Designing a minibinder against an archaeal SCP2 domain

The target was an SCP2 domain-containing protein from Archaea, and the starting binder was an 83-residue miniprotein.

Target sequence: MMGELLEKLQAKAAVFNTRLADDEGFAKMVEGKDRTVAIVVIDGPTLIARLEDNSLTQFGEGDSTDADVVIKATNETILLLLKRELSPVKAYAKGELKVKASFRDLLMMKKFF

Starting binder sequence: DDENHMMFKNEPDVSVAELRAEVKDSVENGSDFGLLANTAFIAKKLKKAKADGKDEEAAELAELLAILRKEMDDEDFDAIVKN

Backbone model:
Amino acid sequence: MMGELLEKLQAKAAVFNTRLADDEGFAKMVEGKDRTVAIVVIDGPTLIARLEDNSLTQFGEGDSTDADVVIKATNETILLLLKRELSPVKAYAKGELKVKASFRDLLMMKKFF
Amino acid sequence: DDENHMMFKNEPDVSVAELRAEVKDSVENGSDFGLLANTAFIAKKLKKAKADGKDEEAAELAELLAILRKEMDDEDFDAIVKN
Repeated sequence: MMGELLEKLQAKAAVFNTRLADDEGFAKMVEGKDRTVAIVVIDGPTLIARLEDNSLTQFGEGDSTDADVVIKATNETILLLLKRELSPVKAYAKGELKVKASFRDLLMMKKFF
Repeated sequence: DDENHMMFKNEPDVSVAELRAEVKDSVENGSDFGLLANTAFIAKKLKKAKADGKDEEAAELAELLAILRKEMDDEDFDAIVKN
């Protein structure tokens, strides 16, 4: 259900922010960046977070128009990815995951997953 | 934003040297998301290098794809590289 998905996304955002605070190299990579991250949930509402001021906000319902990073999948697929029960490689190969971003922005998302 | 599985926005000039370092990082850290991103991007760059007649660059990119191929099932690799 959406409650579990949002809960896991907030946990991942918290881990992401802890790494920003603890890893100078990662902080440098993120420095000065202003990005909208959209999780387009096929069978639910779109969830949006902002990367700004060296911090990723919590995810909340929003609009993915002009988002810099778009990750599109069903609620179940996203949950499995976040729990590391499904590989992004496998999900993509099966057509269950769509991604739209610059290559460099995807590299930052490696730390989120 | 049609049925494409992965679409790269604002594709900046990324050198082969940078890609080699990213492939090494993804393999060493076991990042499956990194493996996906590297494979999709390098495959696209290889197609363009071949189309542009950049034979040395194409050979280097093919070497990187060969490394990535070893990190996933052939079926998954083929699906990512698919034109």

The site on the target comprised an exposed strand from K98 to A101, a helical stretch carrying P88, K90, Y92 and A93, and another carrying F103, R104, L106, L107 and K110. All structures and binding effects here came from computation, not experiment. Each variant was compared with the working design, the best so far, and mutations always refer to the binder.

The complex between the target and the S26K and S31A variant was predicted to bind less tightly than the starting design. S26, in the binder's first helix, had hydrogen-bonded to target K110, and lysine instead put like charges side by side, a plausible penalty. Loop residue 31 went from grazing K110 to having no steady contact.

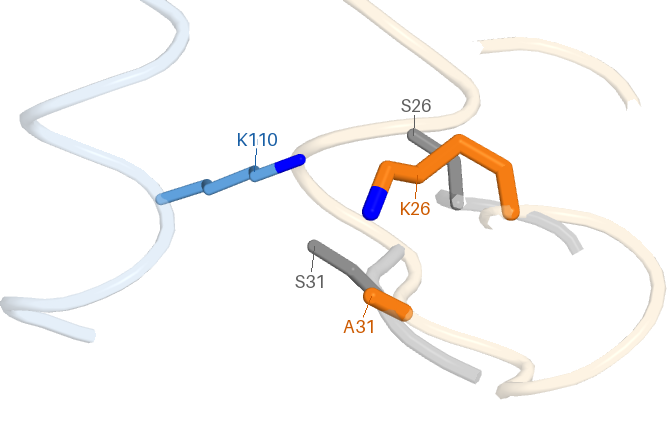
S26K and S31A near target K110, with old side chains in gray, new ones in orange and target residues in blue. Dashes in these pictures mark polar contacts in a single prediction; the discussion ignores those that don't recur across predictions.

Where E22R and D32E were made, predicted affinity slipped. E22, also in the first helix, had formed a salt bridge with target K110. Arginine gave this up and brought positive charge close to target R104. In the second helix, E32 kept the contacts with target S87 and P88, so the charge reversal seemed the likelier cause.

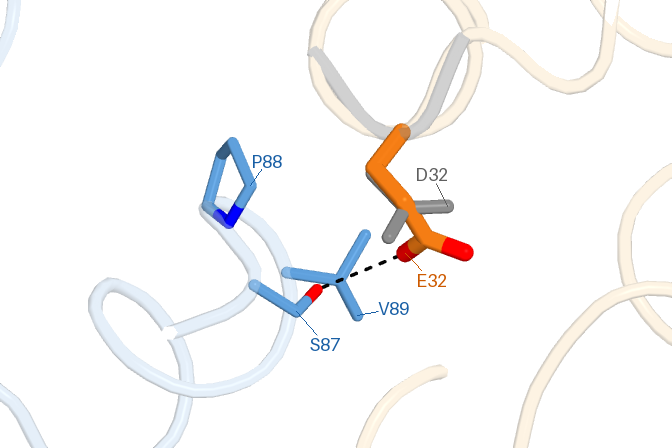
D32E with target S87, P88 and V89.

The binder was next modified through M7E and D13E, and its predicted affinity rose. Position 7, on the binder's strand, kept its backbone hydrogen bonds to target V99 and A101 and added a salt bridge to K100. In the following loop, E13 gained a backbone hydrogen bond to target R104. Either could have helped, and both entered the working design.

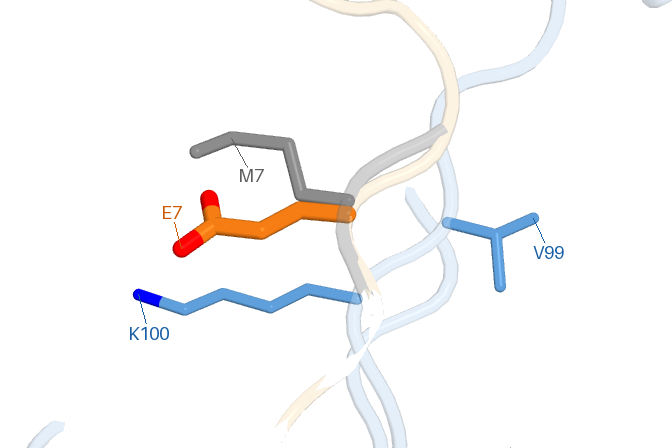
M7E with target V99 and K100.

E7A with F41M yielded a binder expected to grip the target about as firmly as the working design, and it was not kept. Alanine preserved the strand pairing but lost the bridge to target K100, while methionine, in the second helix, packed against target F103 as phenylalanine had. Either the bridge mattered little, or new hydrogen bonds, including those from binder E11 to target S102 and R104, compensated.

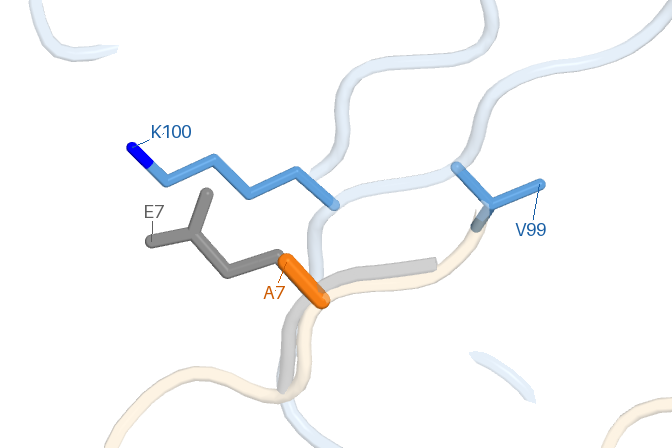
E7A with target V99 and K100.

According to the structural model, E7D with I80T greatly decreased binding. Aspartate retained the strand pairing and the bridge to target K100. Threonine, in the fourth helix, still touched target Y92, though it is smaller and more polar than isoleucine and may have covered the ring less well. Binder D32 also lost contact with target S87.

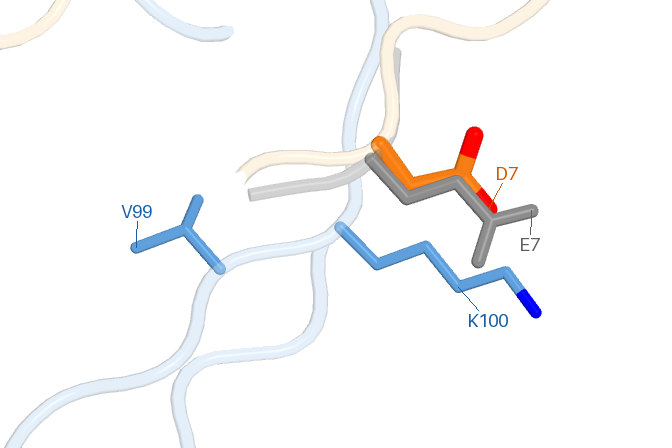
E7D with target V99 and K100.

The E7K and S31D variant was predicted to bind less tightly than the working design. Lysine gave up the bridge to target K100, while D31 gained one to K110. Since alanine had been tolerated at position 7, positive charge beside K100 may have hurt more than the missing bridge. Binder F33 also lost its packing against target M109.

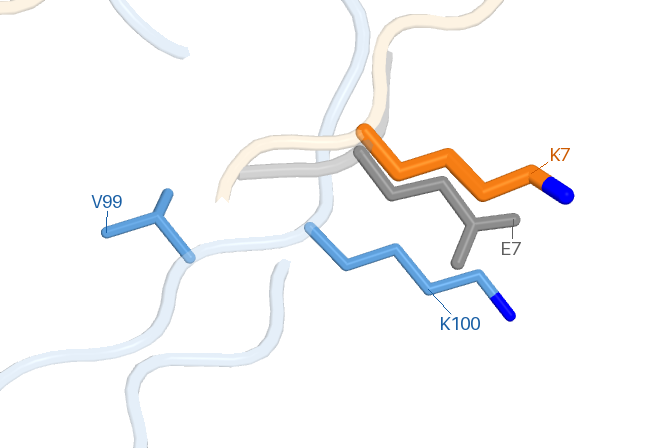
E7K with target V99 and K100.

Where P12Y and L35K were made, computed affinity was roughly preserved, and the working design stayed as it was. P12, in a loop, had only grazed target R104, and L35, in the second helix, had only grazed V89. Neither replacement made a steady contact, which suggested that these side chains contributed little.

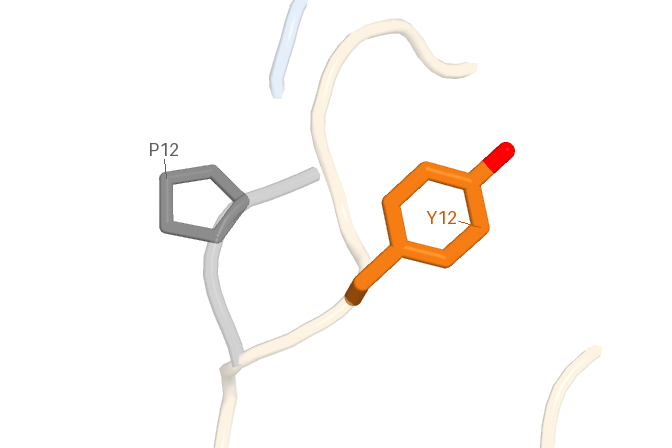
P12Y, with the old binder laid onto the new pose and no target residue close enough to draw.

With the binder modified through E7D and P12G, predicted affinity fell. Aspartate again kept the contacts of glutamate, and glycine made no steady contact, so the contacts did not explain the loss. Glycine may have loosened the loop, but both E7D variants had fared poorly, and aspartate is generally ill suited to strands.

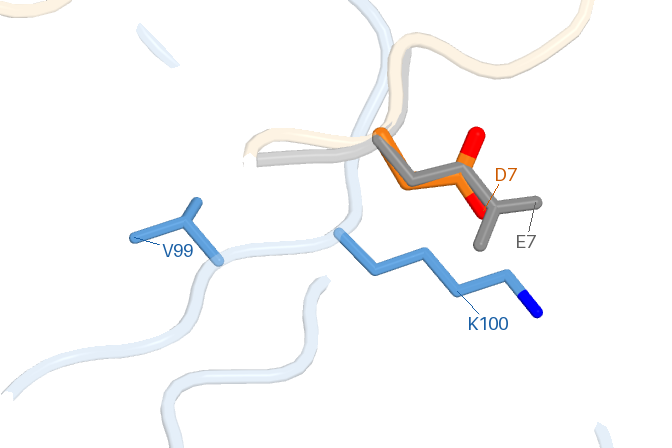
E7D with target V99 and K100.

E13P with F41R yielded a binder expected to grip far less firmly than the working design. Proline, which lacks a backbone NH and restricts loop shape, lost the hydrogen bond to target R104. Arginine still lay against target F103, but placed a charge on a hydrophobic patch. Either change could have been costly.

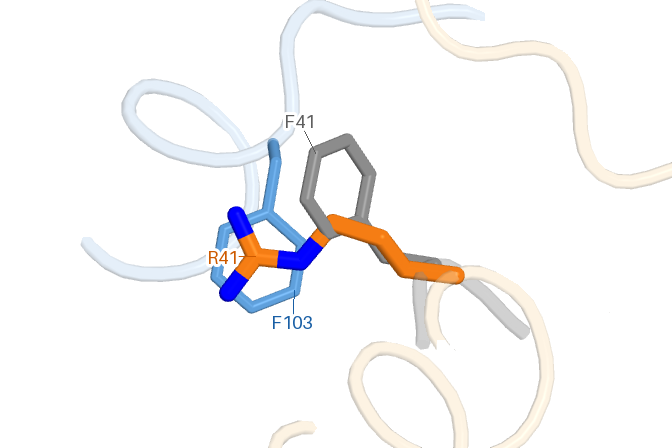
F41R with target F103.

In the model, E11M with F41I decreased binding. Loop residue E11 had packed against target S102 and F103 and hydrogen-bonded to the F103 backbone, whereas methionine kept only the F103 packing. Isoleucine reached target L106 and L107 as well as F103, so the lost polar contact seemed the more natural explanation.

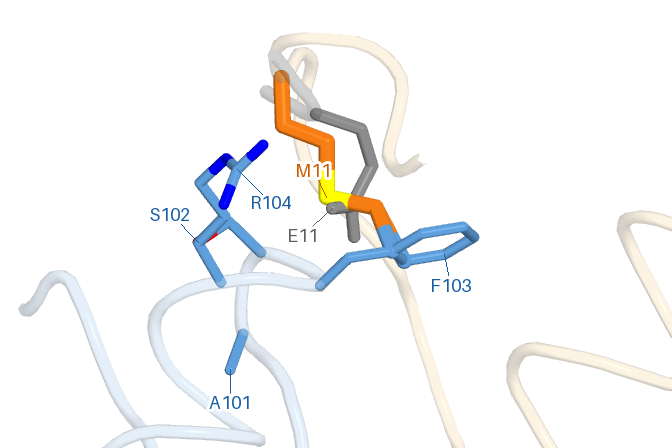
E11M with target A101, S102, F103 and R104.

The M6Q and E22D variant was predicted to bind far less tightly than the working design. M6, on the binder's strand, had packed against target Y92 and V99, but polar glutamine only brushed V99, and the backbone bond from neighboring H5 to V99 disappeared. At position 22, the shorter aspartate no longer reached target K110 or F103. Both replacements of E22 had thus lost the salt bridge, suggesting that length mattered along with charge.

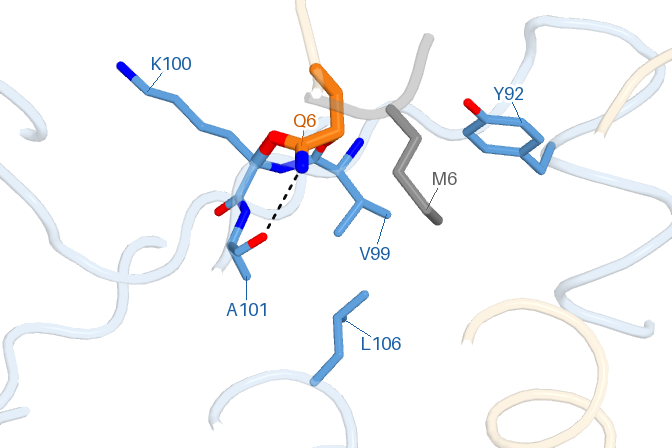
M6Q with target Y92, V99, K100, A101 and L106.

Where F8T and D73K were made, modelled affinity slipped. Strand residue F8 had rested on target F103 and L106, which the small threonine could not reach, and backbone bonds from binder H5 and K9 to the target strand vanished. In a distant loop, K73 forfeited a salt bridge to target K90. Packing and charge pairing may both have contributed.

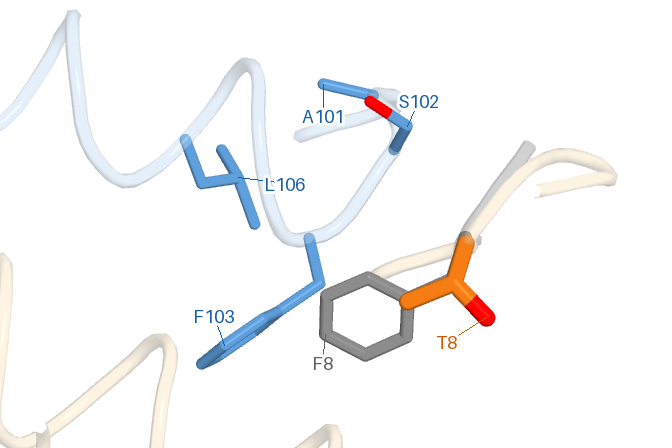
F8T with target A101, S102, F103 and L106.

The binder was then modified through A37I and A79L, and its predicted affinity rose. A37, in the second helix, had touched only target L106, whereas isoleucine spanned F103, L106 and L107, probably filling the hydrophobic patch better. L79, in the fourth helix, stayed against target A93, and binder E11 gained hydrogen bonds to S102 and R104. The mutations were not tested apart, and both joined the working design.

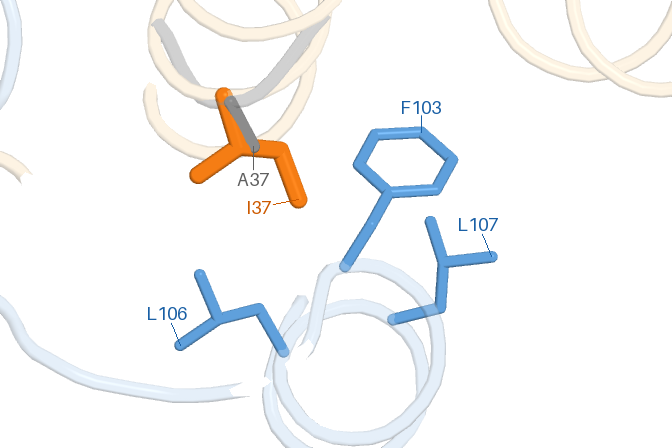
A37I with target F103, L106 and L107.

V14D with D32M yielded a binder expected to grip less firmly than the new working design. Loop residue 14 traded packing against target F103 and R104 for a salt bridge to R104, while binder P12 and E13 lost their backbone bonds to that arginine. M32 touched target P88 and V89 but gave up the hydrogen bond to S87. The new bridge apparently could not repay these losses.

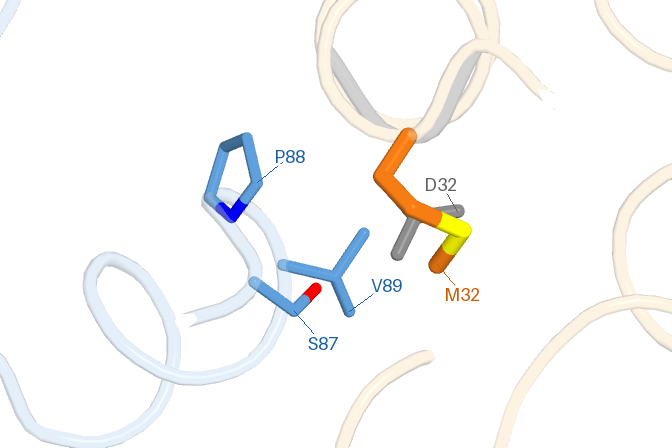
D32M with target S87, P88 and V89.

According to the model, D32V with F33L decreased binding. Valine, like methionine, exchanged the hydrogen bond to target S87 for packing against V89. F33, in the second helix, had spanned target P88, L106, M109, K110 and F113, and the smaller leucine lost L106 and M109. This hollow seemed to suit a large ring, although position 32 may have shared the blame.

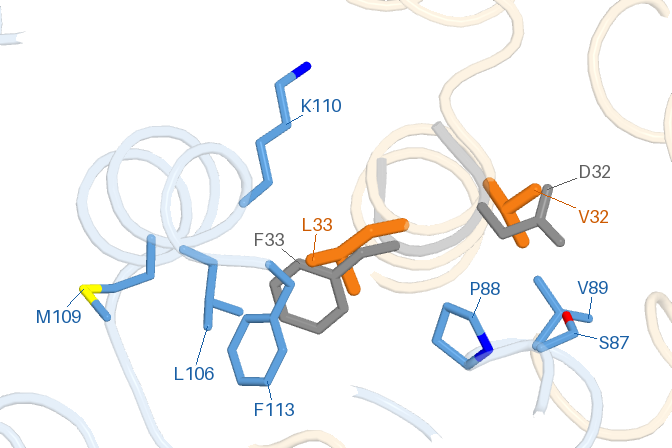
F33L and D32V with target S87, P88, V89, L106, M109, K110 and F113.

The K9A and G34S variant was predicted to bind less tightly than the working design. Just past the binder's strand, alanine kept the backbone bond to target A101 but lost the lysine's reach to A67 and its packing against K100 and A101. The bridge from binder E7 to K100 also went. S34, in the second helix, gained packing against target K110, which apparently did not compensate.

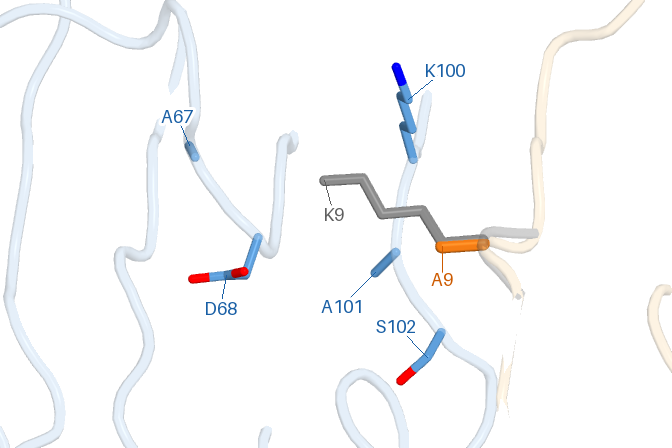
K9A with target A67, D68, K100, A101 and S102.

Where N38T and A49S were made, predicted affinity climbed, and both were kept. Both lay in the second helix. N38 had only grazed target F103, whereas threonine packed against it, perhaps through its methyl group. Position 49 had no steady target contact before or after, making T38 the likelier contributor, though this was not isolated.

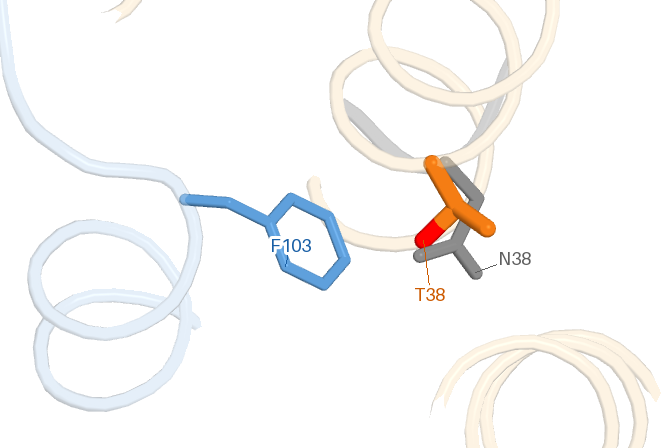
N38T with target F103.

That variant was the best overall. It carried M7E, D13E, A37I, N38T, A49S and A79L, and was predicted to bind far better than the start, with a confidently modelled interface.

Final binder sequence: DDENHMEFKNEPEVSVAELRAEVKDSVENGSDFGLLITTAFIAKKLKKSKADGKDEEAAELAELLAILRKEMDDEDFDLIVKN

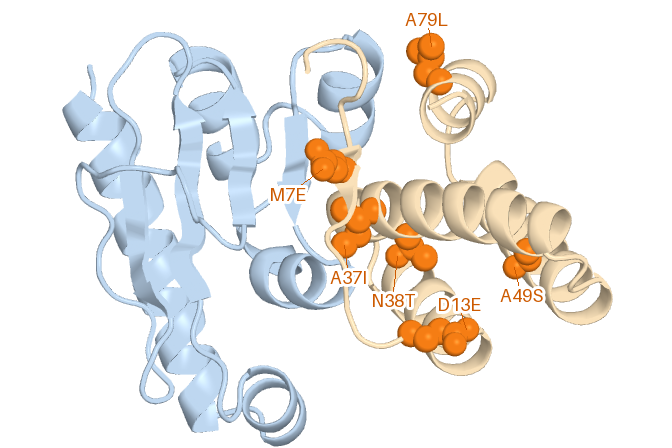
The final complex, with the target in pale blue, the binder in pale orange and side chains that differ from the start as orange spheres.

Because mutations came in pairs, preferences at single positions remained inferences. The predictions favored a binder strand paired with target V99 and A101, with hydrophobic M6, aromatic F8 and long K9. They favored nonpolar cover for target F103, L106 and L107 from binder V14, I37, T38 and F41 (or methionine), a large ring at binder position 33, and hydrophobic L79 and I80 against target A93 and Y92.

Around this core, they favored acidic or polar partners: binder E7 for target K100, E11 and E13 for R104, E22 and S26 for K110, D73 for K90, and D32 for S87. They disfavored positive charge facing the target's lysines and arginine, charge against F103, shortening E7 or E22 to aspartate, and shrinking the large hydrophobic side chains.